# Designing a nanobody against a Chryseobacterium DUF3781 protein

This site on the DUF3781 domain-containing protein from Chryseobacterium posed a problem of mixed chemistry. Hydrophobic side chains on helices and strands lay among glutamate, lysine and arginine, so a nanobody had to cover greasy surface while leaving charged groups access to water or a polar partner. Every structure and binding outcome here came from computation, with nothing measured.

Target sequence: MKKNSNTSPELIALTGKTKKEIISILGNKYSENPEGSMIYATRIFFTTKKMFIIFNDHDIVEIVYTE

Starting nanobody: QVQLVESGGGMVQPGGSLRLSCAASGFTYKSALYSWVRRAPGKGPEWVSTIVAIGDSIYYADSVKGRFTISRDNAKNTLYLQMNSLKPEDTALYYCARLDSDDEDGEPILYWGQGTQVTVSS

Here is the predicted structure of the unmutated complex.
């Protein structure tokens, strides 16, 4: 599996997947930004965060991170 | 109350083996994935392995392929990492991370354990 320093380490296995596969794994309660990234509301402990799923030019997940 | 508890760490010599466990309790939703992430002294977090619940897809970092095996026991709600042929470079605090999936279109939630220490030295 390719190392990806921009992706949260615990989520790196989501890189390389299609949008359909992401929906199968995480569900369909997401929003999209104008650039086509998927955004899931999520939580870490008691803090609300967002999970960003960013696609490359071939519609394959390239970067996944939380903030 | 949800909880992830890692165990099975310890001190071993190079070439040795350890089996880490991550016991999950109190979860009402199914897991979407589990990851092992390690943090060596003075270094940032490093991904080790992931198991994705759908299809039981398994992934490893290149540095551990062929030596480590991730698995889970759904009846015991426990994740495992079998570590063989251990090297000094594997010395780290090993964390279990679990990402939940709400079958009713809820929000995915990320949980972390407190970690278990693995020390590989002569």
């Amino acid at each position: 599996m390719k190392k990806n320093s921009n992706t949260s380490p615990e989520l790196i296995a989501l890189t390389g997947k299609t949008k359909k596969e992401i929906i199968s794994i995480l569900g369909n309660k997401y929003s999209e930004n104008p650039e086509g990234s998927m955004i899931y509301a999520t939580r870490i402990f008691f803090t609300t965060k967002k999970m960003f799923i960013i696609f490359n030019d071939h519609d394959i997940v390239e970067i996944v991170y939380t903030e | 109350q949800v909880q992830l508890v890692e165990s099975g760490g310890g001190m071993v010599q190079p070439g040795g083996s350890l089996r880490l466990s991550c016991a999950a309790s109190g979860f009402t939703y199914k897991s979407a994935l589990y990851s092992w992430v390690r943090r060596a002294p003075g270094k940032g977090p490093e991904w080790v392995s992931t198991i994705v619940a759908i299809g039981d897809s398994i992934y490893y970092a290149d540095s551990v392929k062929g030596r480590f095996t991730i698995s889970r026991d759904n009846a015991k709600n426990t994740l495992y990492l079998q570590m063989n042929s251990l090297k000094p470079e594997d010395t780290a605090l090993y964390y279990c991370a679990r990402l939940d999936s709400d079958d009713e279109d809820g929000e995915p939630i990320l949980y972390w354990g407190q970690g278990t220490q693995v020390t590989v030295s002569s």

Numbering ran sequentially along each chain, without an antibody scheme, and residues belong to the binder unless marked as the target's. At the start, CDR1 and CDR2 lay mostly against the target's helices, the framework met the loop holding target P9 and E10, and CDR3 ran along the strand from target Y40 to I44. Each design was made from the best one so far, called the baseline, and compared with it.

## 1. D56→G

D56→G was predicted to be harmful and was dropped. Neither residue at this CDR2 position held a steady contact with the target, although nearby I54 lost its packing against target S24. Glycine may have loosened the loop.

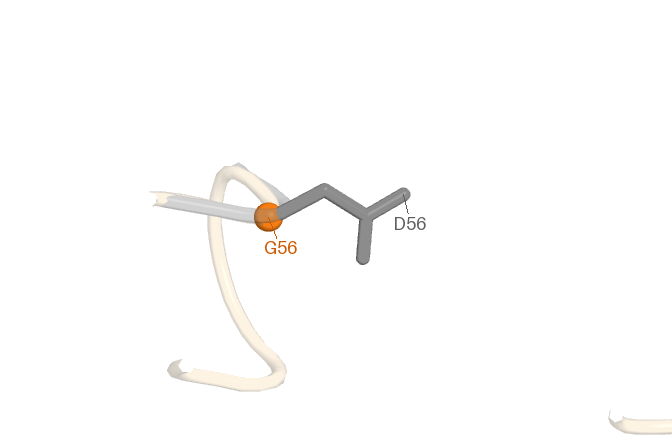
D56→G, with the old side chain gray and the new one orange; target residues, blue in the close-ups, were too distant to draw here. Here and below, any dashes link polar atoms that lie close in one sampled model; only those that persist from model to model count as bonds in the text.

## 2. S35→R + E107→L

S35→R + E107→L came out far behind in the prediction. In the baseline, S35 of CDR1 sat against target E10 and hydrogen-bonded to its backbone, while E107 of CDR3 touched target A41. The variant could not be placed reliably on the target. Arginine may have been too large for the serine's niche, but neither mutation was tested alone.

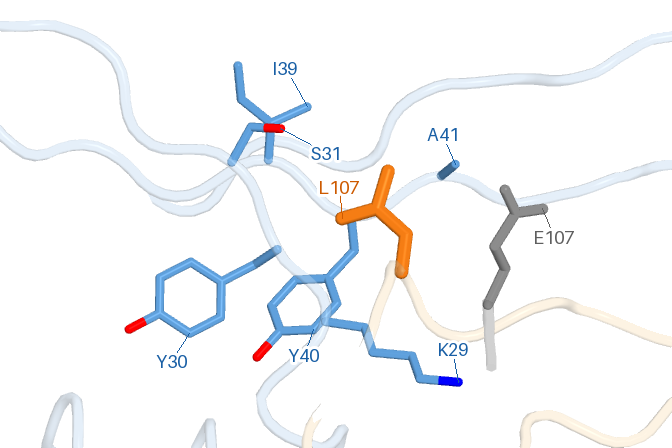
E107→L beside target K29, Y40, A41 and their neighbours.

## 3. A32→N + L110→Y

With A32→N + L110→Y, the modelled interface deteriorated sharply, and no dependable binding mode emerged. A32 in CDR1 had rested on target I25. L110 in CDR3 had packed against target E10 and I44 and formed a main-chain hydrogen bond with target R43. A polar amide beside isoleucine, a bulky ring in the leucine's place, or both could have been responsible.

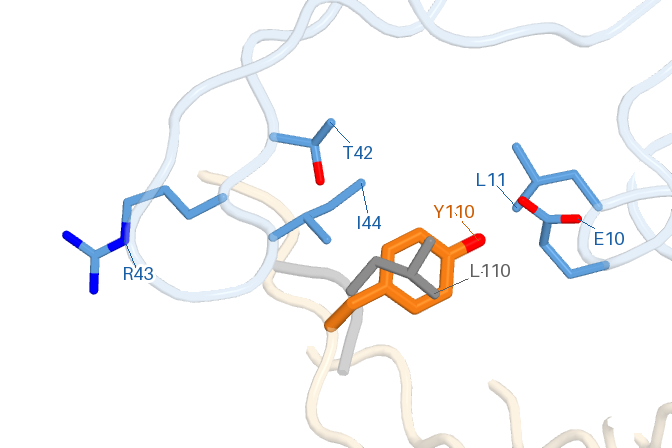
L110→Y among target E10, L11, T42, R43 and I44.

## 4. E107→F

E107→F was expected to reduce affinity, so glutamate stayed. The phenylalanine lay against target A41 just as the original CDR3 residue had. The added hydrophobic bulk found no new partner, and the contacts did not explain the decline.

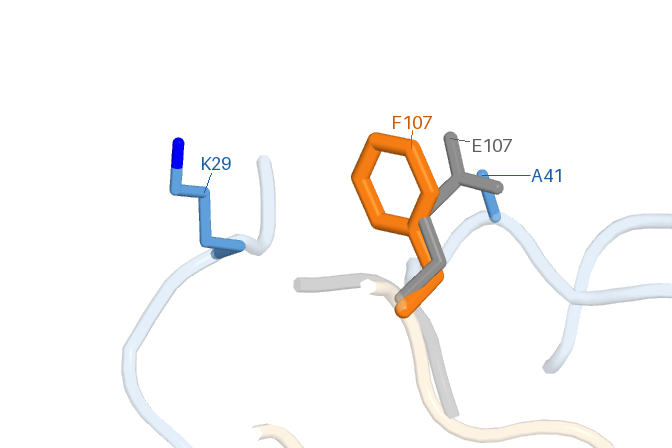
E107→F next to target K29 and A41.

## 5. L33→D + D105→L

L33→D + D105→L was predicted to be very harmful. L33 in CDR1 had made a hydrophobic contact with target L14, whereas D105 in CDR3 had only grazed target N28 and K29. The variant's position on the target was uncertain. Pressing a carboxylate against leucine would cost it hydration, a plausible cause that this pair could not isolate.

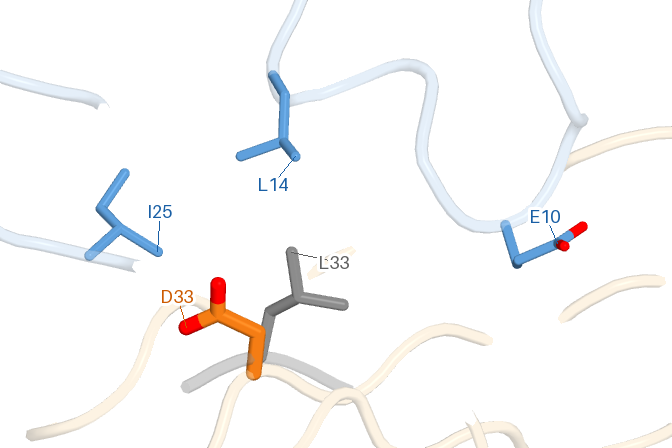
L33→D laid onto the earlier design's pose, with target E10, L14 and I25.

## 6. I109→Q

I109→Q came out behind in the prediction, leaving the starting nanobody as the baseline. Both residues at this CDR3 position leaned on target R43, but with glutamine A32 lost target I25, and W47 and Y59 lost target M1. A flexible, polar side chain may have supported the strand contact less well, with effects reaching across the interface.

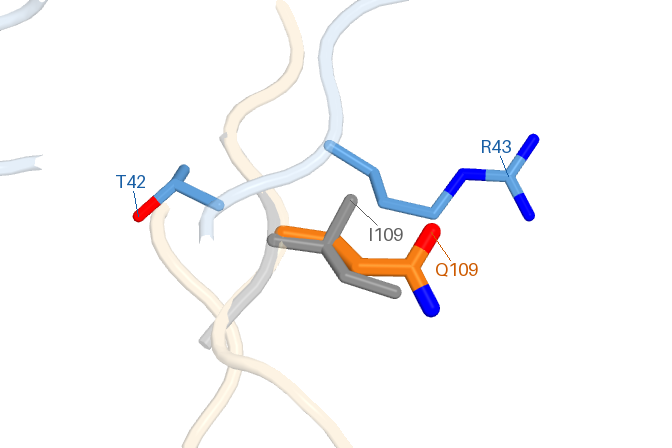
I109→Q alongside target T42 and R43.

## 7. Y29→F + G106→L + P108→L

The modelled interface improved with Y29→F + G106→L + P108→L, which became the baseline. In CDR3, P108 had touched target Y40 and made a backbone hydrogen bond to target T42. L108 instead nestled among target L26, Y40, T42 and M51, and its backbone paired with that of target A41 and R43. Leucine has the amide hydrogen that proline lacks, so it could plausibly serve both strand pairing and hydrophobic packing.

L106 lay against target K29, which glycine had only brushed, while position 29 in CDR1 had no lasting contact before or after. E107 gained a salt bridge to target R43, although A32 lost target I25 and L99 lost target L26. The contacts changed most at position 108, but the credit belonged to the three mutations together.

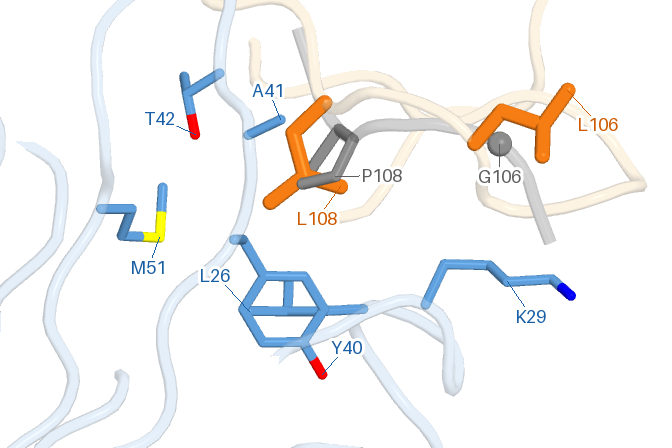
P108→L and G106→L with target L26, K29, Y40, A41, T42 and M51.

## 8. A97→N + L108→V

A97→N + L108→V was expected to reduce affinity greatly, and it yielded no trustworthy complex. A97, at the base of CDR3, had sat against target E10, where asparagine may have been crowded. Valine, being shorter than leucine, may have failed to reach target L26 and M51. The two effects could not be separated.

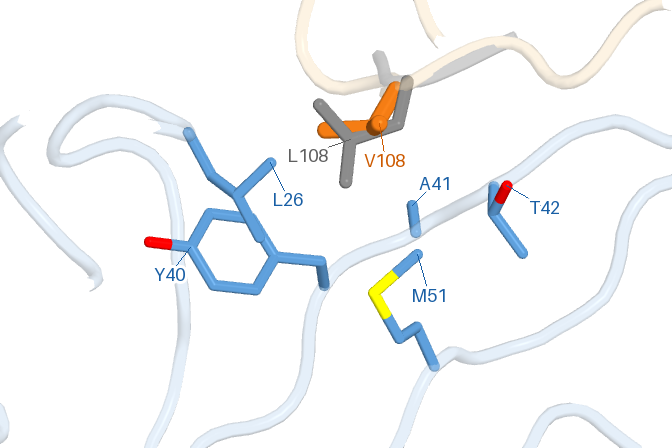
L108→V facing target L26, Y40, A41, T42 and M51.

## 9. S35→L + I54→F

The prediction put S35→L + I54→F far behind, with no settled arrangement on the target. Leucine lacked the hydroxyl that suited S35 to the backbone of target E10, and phenylalanine changed the shape of a CDR2 residue that had rested on target I25. As in design 2, enlarging position 35 was a suspect, again confounded by a second mutation.

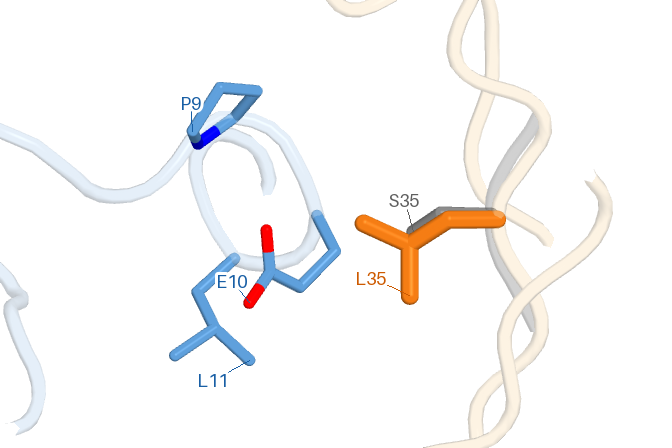
S35→L laid onto the earlier design's pose, with target P9, E10 and L11.

## 10. S101→R

S101→R was predicted to be helpful and was carried forward. This CDR3 serine had hydrogen-bonded to the backbone of target I25 at the start, but in the current baseline it only skimmed target L26. Arginine packed against that leucine. No salt bridge appeared, so the benefit may have come from the reach of its aliphatic stem.

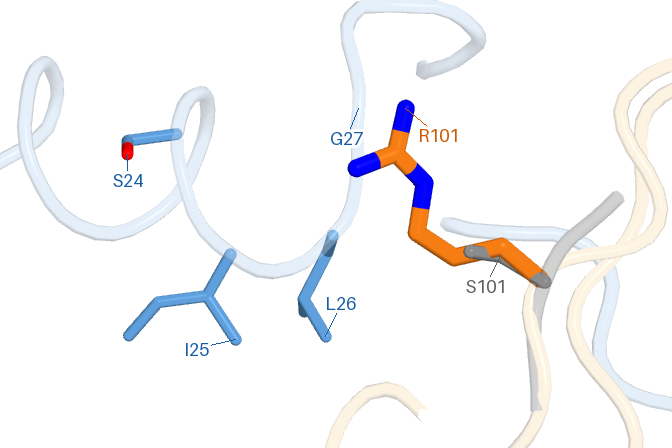
S101→R near target S24, I25, L26 and G27.

## 11. I109→V

I109→V made the modelled interface deteriorate severely and was discarded. Valine still touched target R43, yet L33 lost target L14, Y59 lost target A13 and L99 lost target M51. Since glutamine had also fallen behind, this CDR3 position seemed to need isoleucine's size as well as its hydrophobicity. The local contact did not explain so large an effect from one carbon.

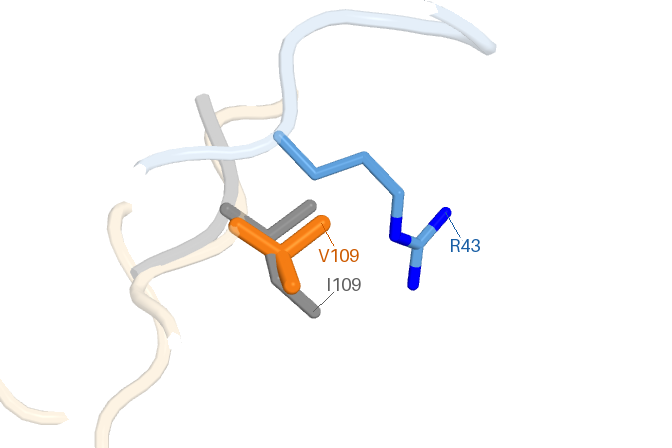
I109→V beside target R43.

## 12. R101→E

R101→E was predicted to be strongly harmful, so arginine remained. Glutamate gave up the packing on target L26 and scarcely reached target K29, and the nanobody shifted. S35 left target E10 for the backbone of target L11, and L33 lost target L14. A new salt bridge from D103 to target K29 and a contact between Y59 and target I25 did not compensate. The shorter, acidic side chain was probably a poor cover for the leucine.

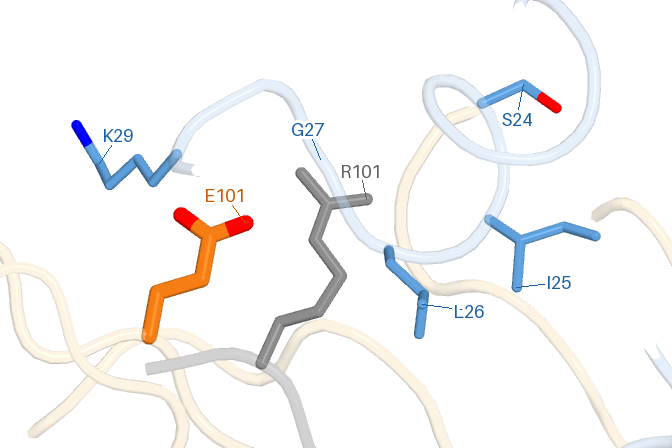
R101→E with target S24, I25, L26, G27 and K29.

## 13. A32→L + D105→R

A32→L + D105→R was expected to enhance affinity and became the baseline. In CDR1, alanine had made only glancing contact with target I25 and L26, whereas leucine packed against the latter, taking over from R101. In CDR3, D105 had lacked a steady partner, and R105 sat near target R43, a normally repulsive pairing.

Meanwhile, D102 gained a salt bridge to target R43, E107 hydrogen-bonded to target T48, and I54 settled against target I25. These gains may have outweighed the repulsion, but neither mutation's own contribution was established.

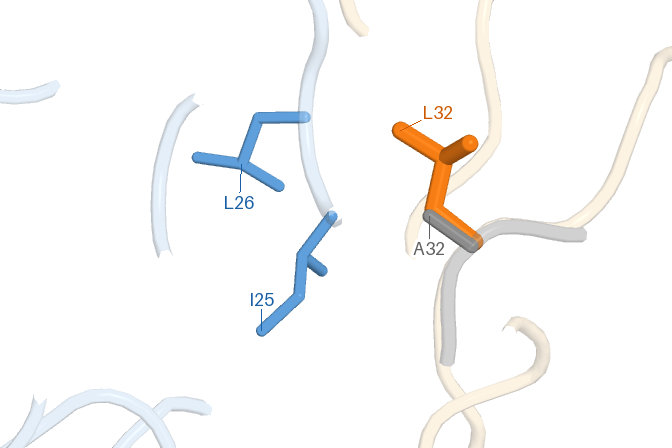
A32→L next to target I25 and L26.

## 14. L32→V + V52→I

L32→V + V52→I was predicted to be harmless but no real advance, and the baseline stood. V32 touched target I25 in place of target L26, while I52 in CDR2 kept valine's contact with target I25. The links from D102 to target R43 and from E107 to target T48 disappeared. This helical patch seemed to tolerate aliphatic swaps, although opposing effects might have cancelled.

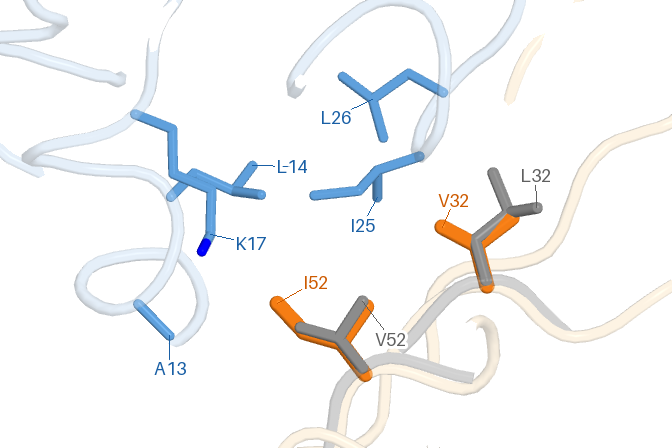
V52→I and L32→V with target A13, L14, K17, I25 and L26.

## 15. L108→F

L108→F came out behind in the prediction and was not kept. Phenylalanine retained this CDR3 position's backbone pairing and its packing against target L26, Y40, T42 and M51. Around it, however, L32 lost target L26, L106 lost target K29 and E107 lost its hydrogen bond to target T48. The larger ring apparently fitted at its neighbours' expense.

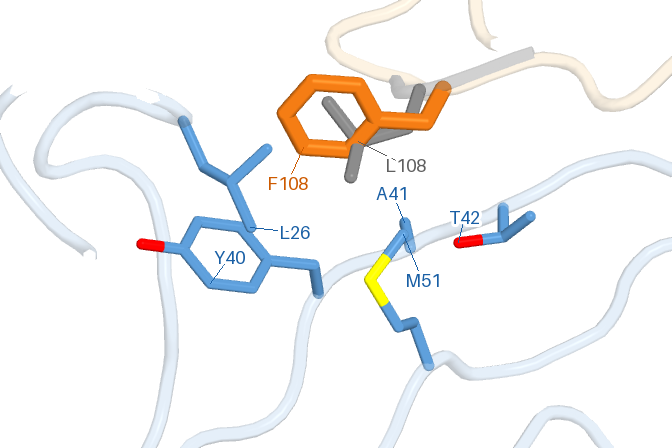
L108→F among target L26, Y40, A41, T42 and M51.

## 16. S35→R + L99→E

S35→R + L99→E was expected to reduce affinity drastically, and no convincing placement was found. The pair replaced the serine bonded to target E10 and put a charge where L99 of CDR3 had met target M51. Crowding at the first site or a poorly hydrated carboxylate at the second could have accounted for the result.

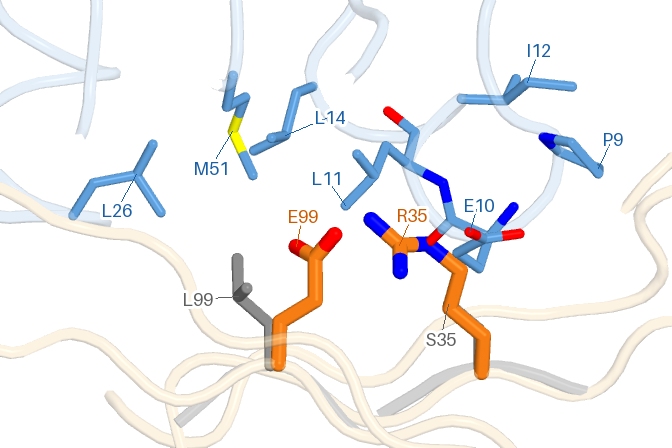
S35→R + L99→E laid onto the earlier design's pose, with target P9, E10, L11, I12, L14, L26 and M51.

## The resulting nanobody

Design 13 was the best overall and came out far ahead of the start in the prediction. It carried Y29→F + A32→L + S101→R + D105→R + G106→L + P108→L, and its interface was modelled with confidence.

Final sequence: QVQLVESGGGMVQPGGSLRLSCAASGFTFKSLLYSWVRRAPGKGPEWVSTIVAIGDSIYYADSVKGRFTISRDNAKNTLYLQMNSLKPEDTALYYCARLDRDDERLELILYWGQGTQVTVSS

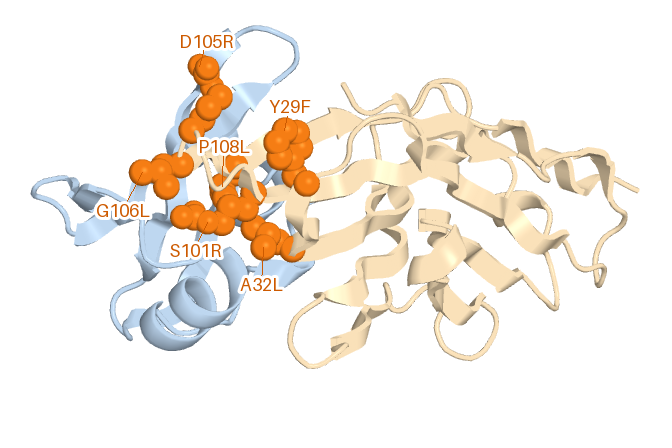
The whole final complex, with the target pale blue, the binder pale orange and the side chains that differ from the start as orange spheres.

## What this target wanted from a binder

The predictions favored a CDR3 laid along the target's strand, with L108 and L110 supplying backbone hydrogen bonds. Leucine suited the patch around target L26, Y40 and M51 better than phenylalanine did at position 108. Isoleucine at 109 beat valine and glutamine, glutamate at 107 beat phenylalanine, and arginine at 101 beat serine and glutamate.

Elsewhere, the favored model covered target I25 and L26 with aliphatic residues at 32, 52 and 54, and target P9 with framework V37, P45 and W47. It kept the small S35 and A97 against target E10.

The predictions argued against enlarging 35 or 97, putting acids at 33 or 99, shortening 108, or placing tyrosine at 110. Those warnings all came from paired mutations and were therefore less certain than the single substitutions, which also disfavored glycine at 56, a position with no steady target contact.